Interviewer: What is the target?

Designer: A CheY-like chemotaxis protein from Rhizobiaceae, possibly just one domain of it.

Interviewer: The target sequence is: MQEQNKTALVLDDEMLIALDVEAMLFDLGFARVTVVPSVSEALDYLSREKPDAAVIDFHVRGKNCEPVAGALRSLGVPTVIHSGTSFDPDYHGTFFADFPWLAKPSSREHLASSLSAAIDQSKLTTD

The starting nanobody, numbered sequentially rather than by an antibody scheme, is: QVQLQESGGGLVQAGGSLRLSCAASGSISGFSAMGWYRQAPGKQREFVAISLRRPPSYAGSVKGRFTISRDNAKNTVYLQMNSLEPEDTAVYYCNVIQGGIDYWGQGTQVTVSA

Where does it sit?

Designer: On a mostly helical surface, spanning target S40 to R48 and K63 to L75. Every structure and effect on binding here is computed, not measured.

Interviewer: What does R53I+G100T do?

Designer: In the binder's CDR2, R53 lies against target S47 and R48, hydrogen-bonding to their backbone. G100 in CDR3 grazes S40, E41 and D44. The mutant ranks lower, with no reliable pose, and either mutation could be responsible.

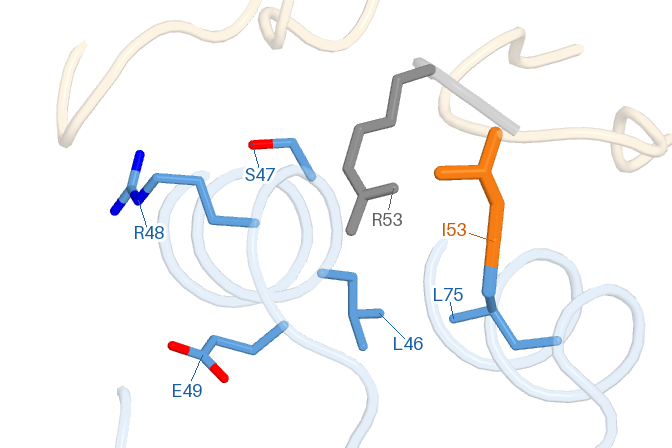
R53I near target S47 and R48, with the old side chain gray, the new one orange and target residues blue. Each close-up shows one of several predicted models, with close polar atoms joined by dashes; only those that persist from model to model count as bonds in the text.

Interviewer: And P56T+I101K?

Designer: P56 in CDR2 brushes target S74, while I101 in CDR3 has no lasting contact. This one ranks higher and becomes the parent sequence. T56 makes a backbone hydrogen bond to S74, and K101 grazes S40. Binder L52 and P55 gain packing on L46 and L75, as I50 and R54 lose theirs on L43 and L75. Removing proline may let CDR2 resettle, though neither mutation is tested alone.

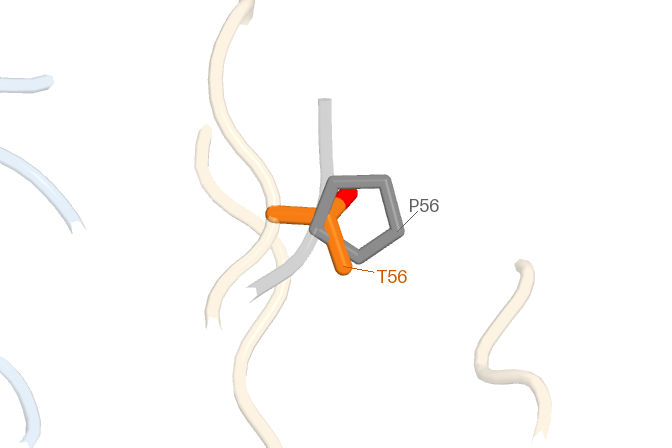
P56T, with no target residue close enough to draw.

Interviewer: What about S57N+G100Y?

Designer: S57 in CDR2 rests on target G70, and G100 now makes a backbone hydrogen bond to S40. The pair scores far below the parent sequence, without a dependable pose. Larger side chains may crowd either spot.

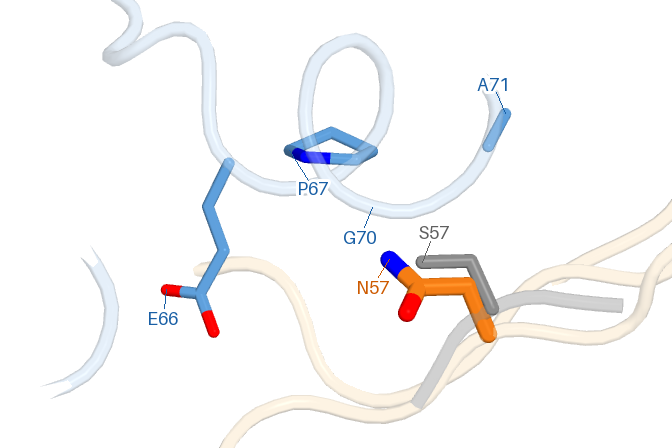
S57N near target E66, P67, G70 and A71.

Interviewer: How does S32K+S57G fare?

Designer: S32 in CDR1 touches and hydrogen-bonds to target D44, and S57 sits on G70. It ranks far lower, and its placement is uncertain. Lysine could in principle pair with D44, but may be too long here, while glycine may loosen CDR2.

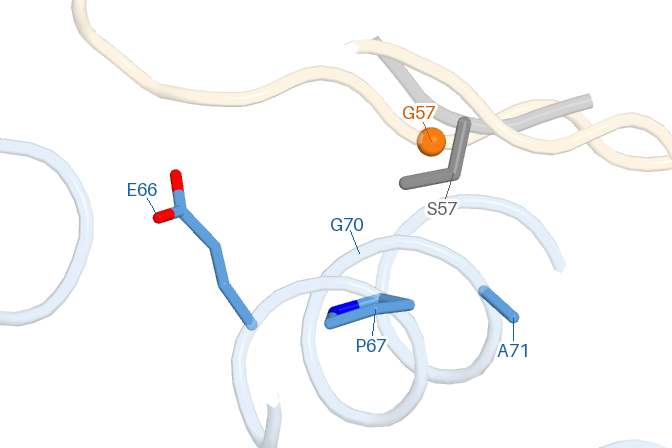
S57G near target E66, P67, G70 and A71.

Interviewer: What happens with L52E?

Designer: L52 in CDR2 nestles against target L43, L46 and S47. Glutamate scores far below it, and no credible pose emerges. Burying a charge against two leucines is probably costly.

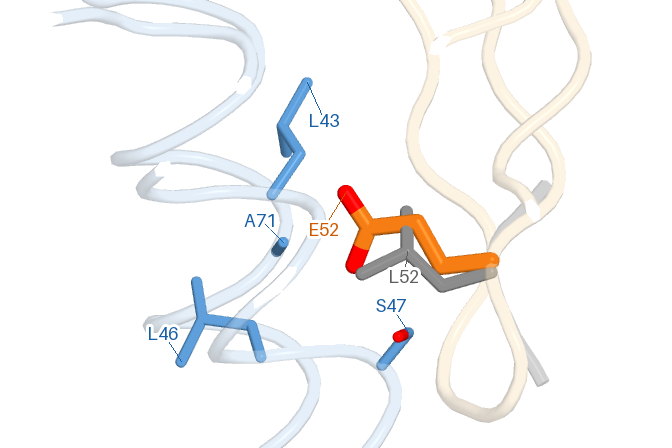
L52E laid onto the parent sequence's pose, near target L43, L46 and S47.

Interviewer: And D102E?

Designer: D102 in CDR3 forms a salt bridge with target K63. The mutant ranks lower. E102 keeps the bridge and adds packing on S40, so the contacts don't explain the drop.

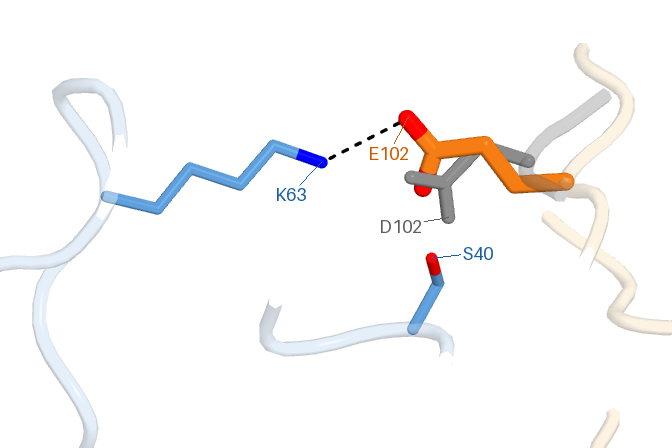
D102E near target S40 and K63.

Interviewer: What of S57D+K101E?

Designer: S57 contacts target G70, and K101 just reaches S40. Together the mutations score below the parent sequence. D57 still meets G70, while E101 has no stable contact. Added negative charge may be unwelcome on a surface carrying E41, D44 and E66.

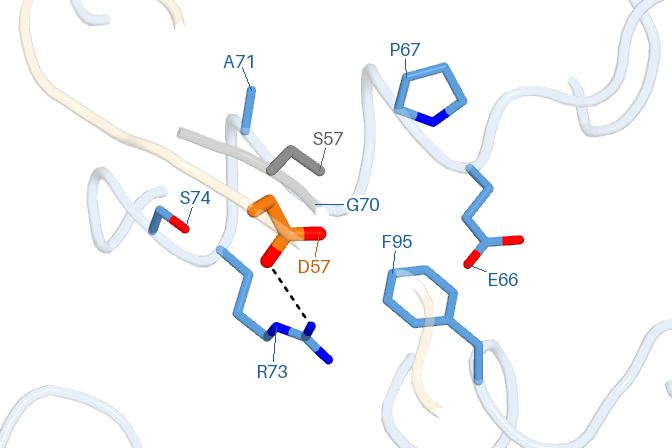
S57D near target E66, P67 and G70.

Interviewer: How about I50L+R53N?

Designer: I50 in CDR2 skims target L43 and P67, and R53 hydrogen-bonds to the S47 backbone. The ranking is about level, so the parent sequence stays. L50 packs against L43, and N53 keeps the hydrogen bond, which suggests arginine's length and charge are dispensable.

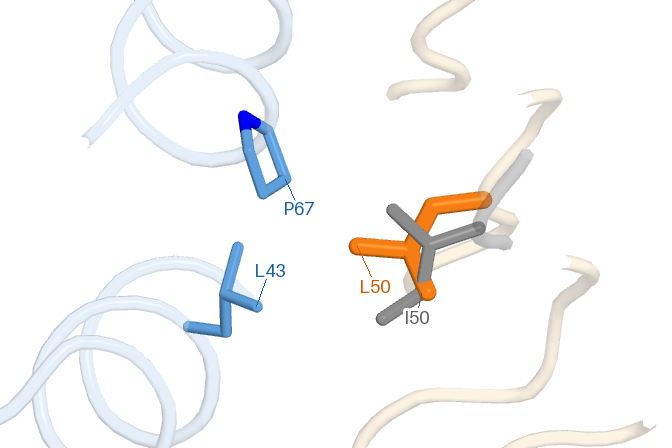
I50L near target L43 and P67.

Interviewer: What does A59R+G100H do?

Designer: A59 in CDR2 lightly touches target E66, and G100 has its backbone bond to S40. This mutant scores about the same and isn't kept. R59 forms a salt bridge with E66. H100 retains the S40 bond, hydrogen-bonds to E41, and packs on E41 and D44. Exposed polar contacts may only repay the cost of displacing water.

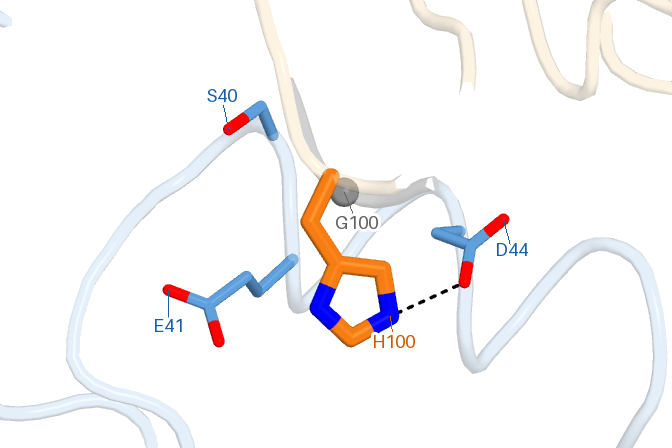
G100H near target S40, E41 and D44.

Interviewer: And G99I+D102H?

Designer: G99 in CDR3 grazes target D44, and D102 pairs with K63. The result ranks far lower, with no trustworthy pose. Histidine removes the charge facing K63, and isoleucine may strain the loop, but their effects can't be separated.

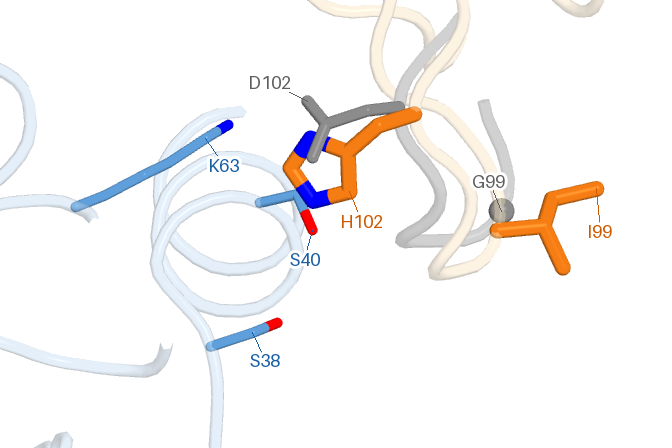
G99I+D102H laid onto the parent sequence's pose, near target S38, S40 and K63.

Interviewer: What about L52W+K101T?

Designer: L52 sits among target L43, L46 and S47, with K101 brushing S40. This scores far below the parent sequence and finds no convincing placement. Tryptophan may be too big for the patch, though K101T could contribute.

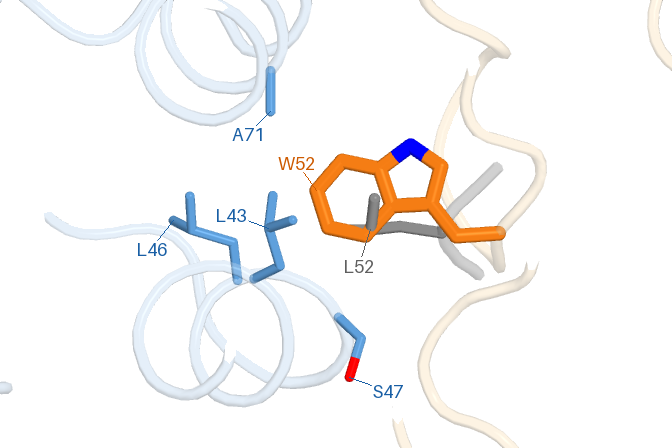
L52W near target L43, L46, S47 and A71.

Interviewer: How does S32Y+L52I do?

Designer: S32 hydrogen-bonds to target D44, and L52 covers that same leucine patch. The mutant ranks lower. I52 keeps those partners, but Y32 only grazes S47, and the D102 bridge to K63 disappears. Binder F31 gains packing on S47 and R48, and I97 on D44. Tyrosine's bulk may shift the nanobody, sacrificing both polar links.

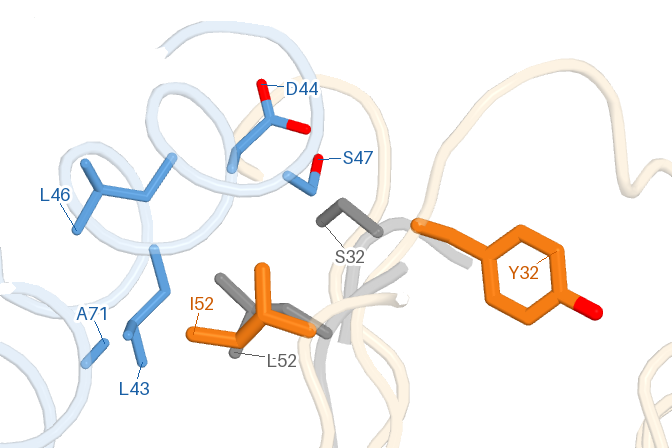
S32Y+L52I near target L43, D44, L46 and S47.

Interviewer: And G99I+G100N?

Designer: These CDR3 glycines skim target D44 and bond to S40, respectively. Replacing both ranks far lower, leaving the pose unresolved. Position 100 tolerates histidine, and both mutants containing G99I fall sharply, so the loop may need glycine at 99. That mutation never appears alone, however.

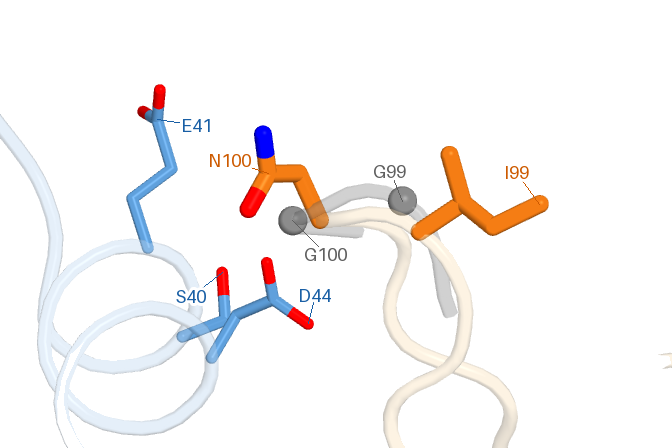
G99I+G100N near target S40, E41 and D44.

Interviewer: What happens with I28T+R53T?

Designer: I28 in CDR1 has no persistent target contact, and R53 bonds to the S47 backbone. The pair scores above the parent sequence and replaces it. T28 still makes no steady contact, and T53 merely brushes S47. The contacts don't account for the gain, or show which mutation supplies it.

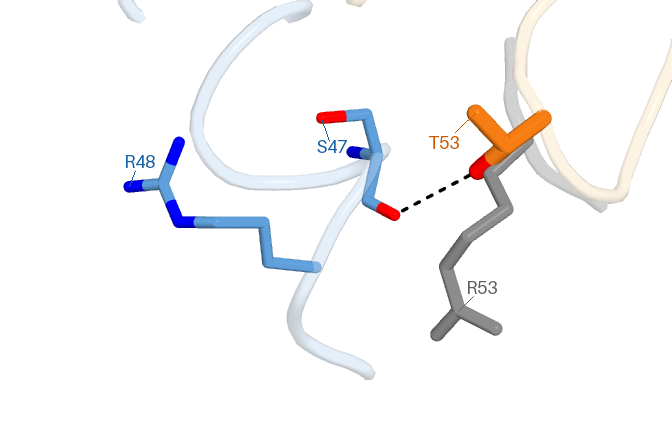
R53T near target S47 and R48.

Interviewer: What of S57W+I97W?

Designer: S57 lies on target G70, and I97 in CDR3 presses against S40 and L43. The mutant ranks far lower, with no reliable pose. Two large rings probably overfill these close contacts, though one might be enough.

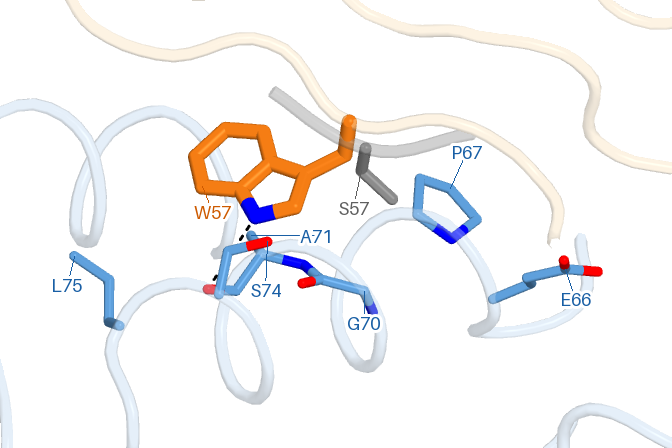
S57W near target P67, G70, A71 and S74.

Interviewer: And S32G+D102N?

Designer: S32 bonds to target D44, and D102 bridges to K63. This scores below the parent sequence. G32 only skims S47, and N102 only skims S40. Removing the hydroxyl and the charge breaks both polar links, which likely explains the decline.

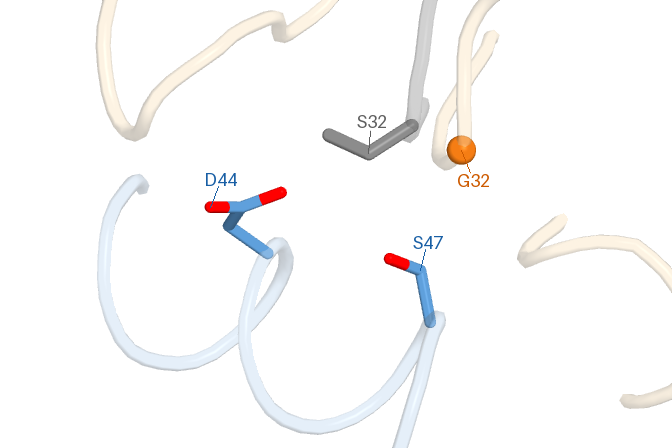
S32G near target D44 and S47.

Interviewer: How about L52V?

Designer: L52 touches target L43, L46 and S47. Valine ranks about even, so leucine stays. V52 loses the L43 packing but holds the other two, suggesting a modest aliphatic side chain suffices.

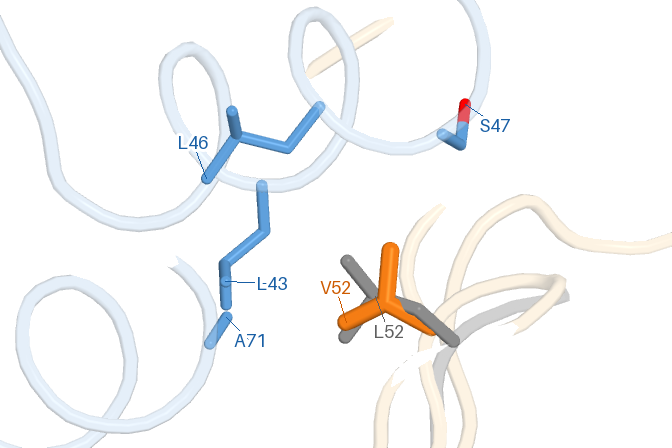
L52V near target L43, L46, S47 and A71.

Interviewer: What does P55A do?

Designer: P55 in CDR2 leans on target L75. Alanine ranks higher and is carried forward. A55 packs against both A71 and L75, while binder R54 and S57 gain hydrogen bonds to the backbone of R48 and P67. Freed from the proline ring, the loop may settle closer to the helices.

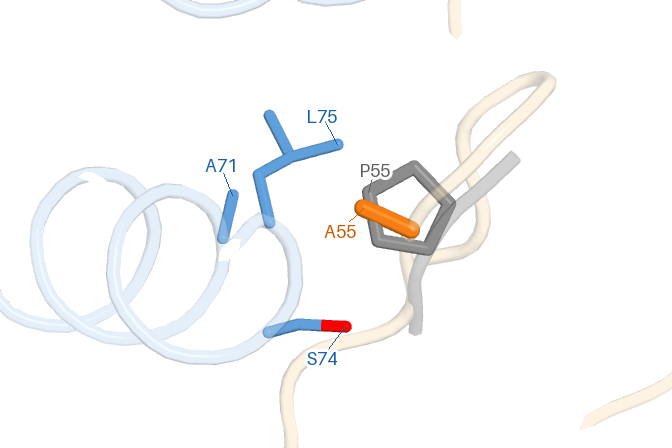
P55A near target A71, S74 and L75.

Interviewer: Which design comes out best?

Designer: That one, carrying I28T+R53T+P55A+P56T+I101K. It ranks far higher than the start, with a moderately confident predicted interface.

Its sequence is: QVQLQESGGGLVQAGGSLRLSCAASGSTSGFSAMGWYRQAPGKQREFVAISLTRATSYAGSVKGRFTISRDNAKNTVYLQMNSLEPEDTAVYYCNVIQGGKDYWGQGTQVTVSA

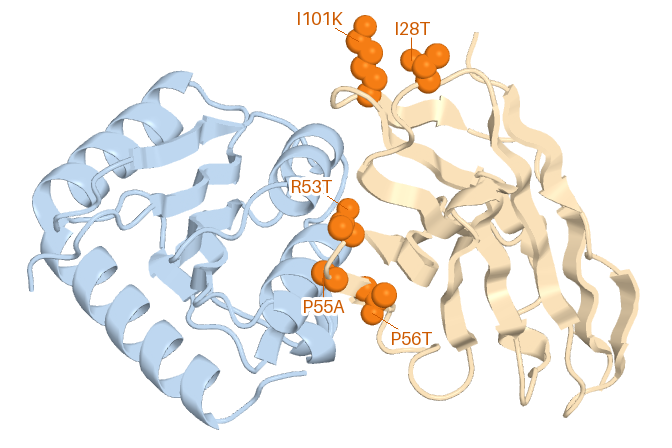
The final complex, with the target pale blue, the binder pale orange and changed side chains as orange spheres.

Interviewer: So what does this target want from a binder?

Designer: The predictions favor a nonpolar core: leucine or valine at binder position 52 against target L46 and S47, alanine at 55 against A71 and L75, I97 on S40 and L43, and framework F47 on E66 and P67. They prefer CDR2 without its prolines, with hydrogen bonds from R54, T56 and S57, and a small serine facing target G70.

Around that core, they favor serine at 32 for target D44, aspartate at 102 for K63, and a backbone bond from position 100 to S40. They disfavor charge at 52 and even lengthening D102 to glutamate. On evidence from paired mutations only, they also caution against bulk at 32, 52, 57, 97 and 99, and extra acidic residues near this already acidic surface.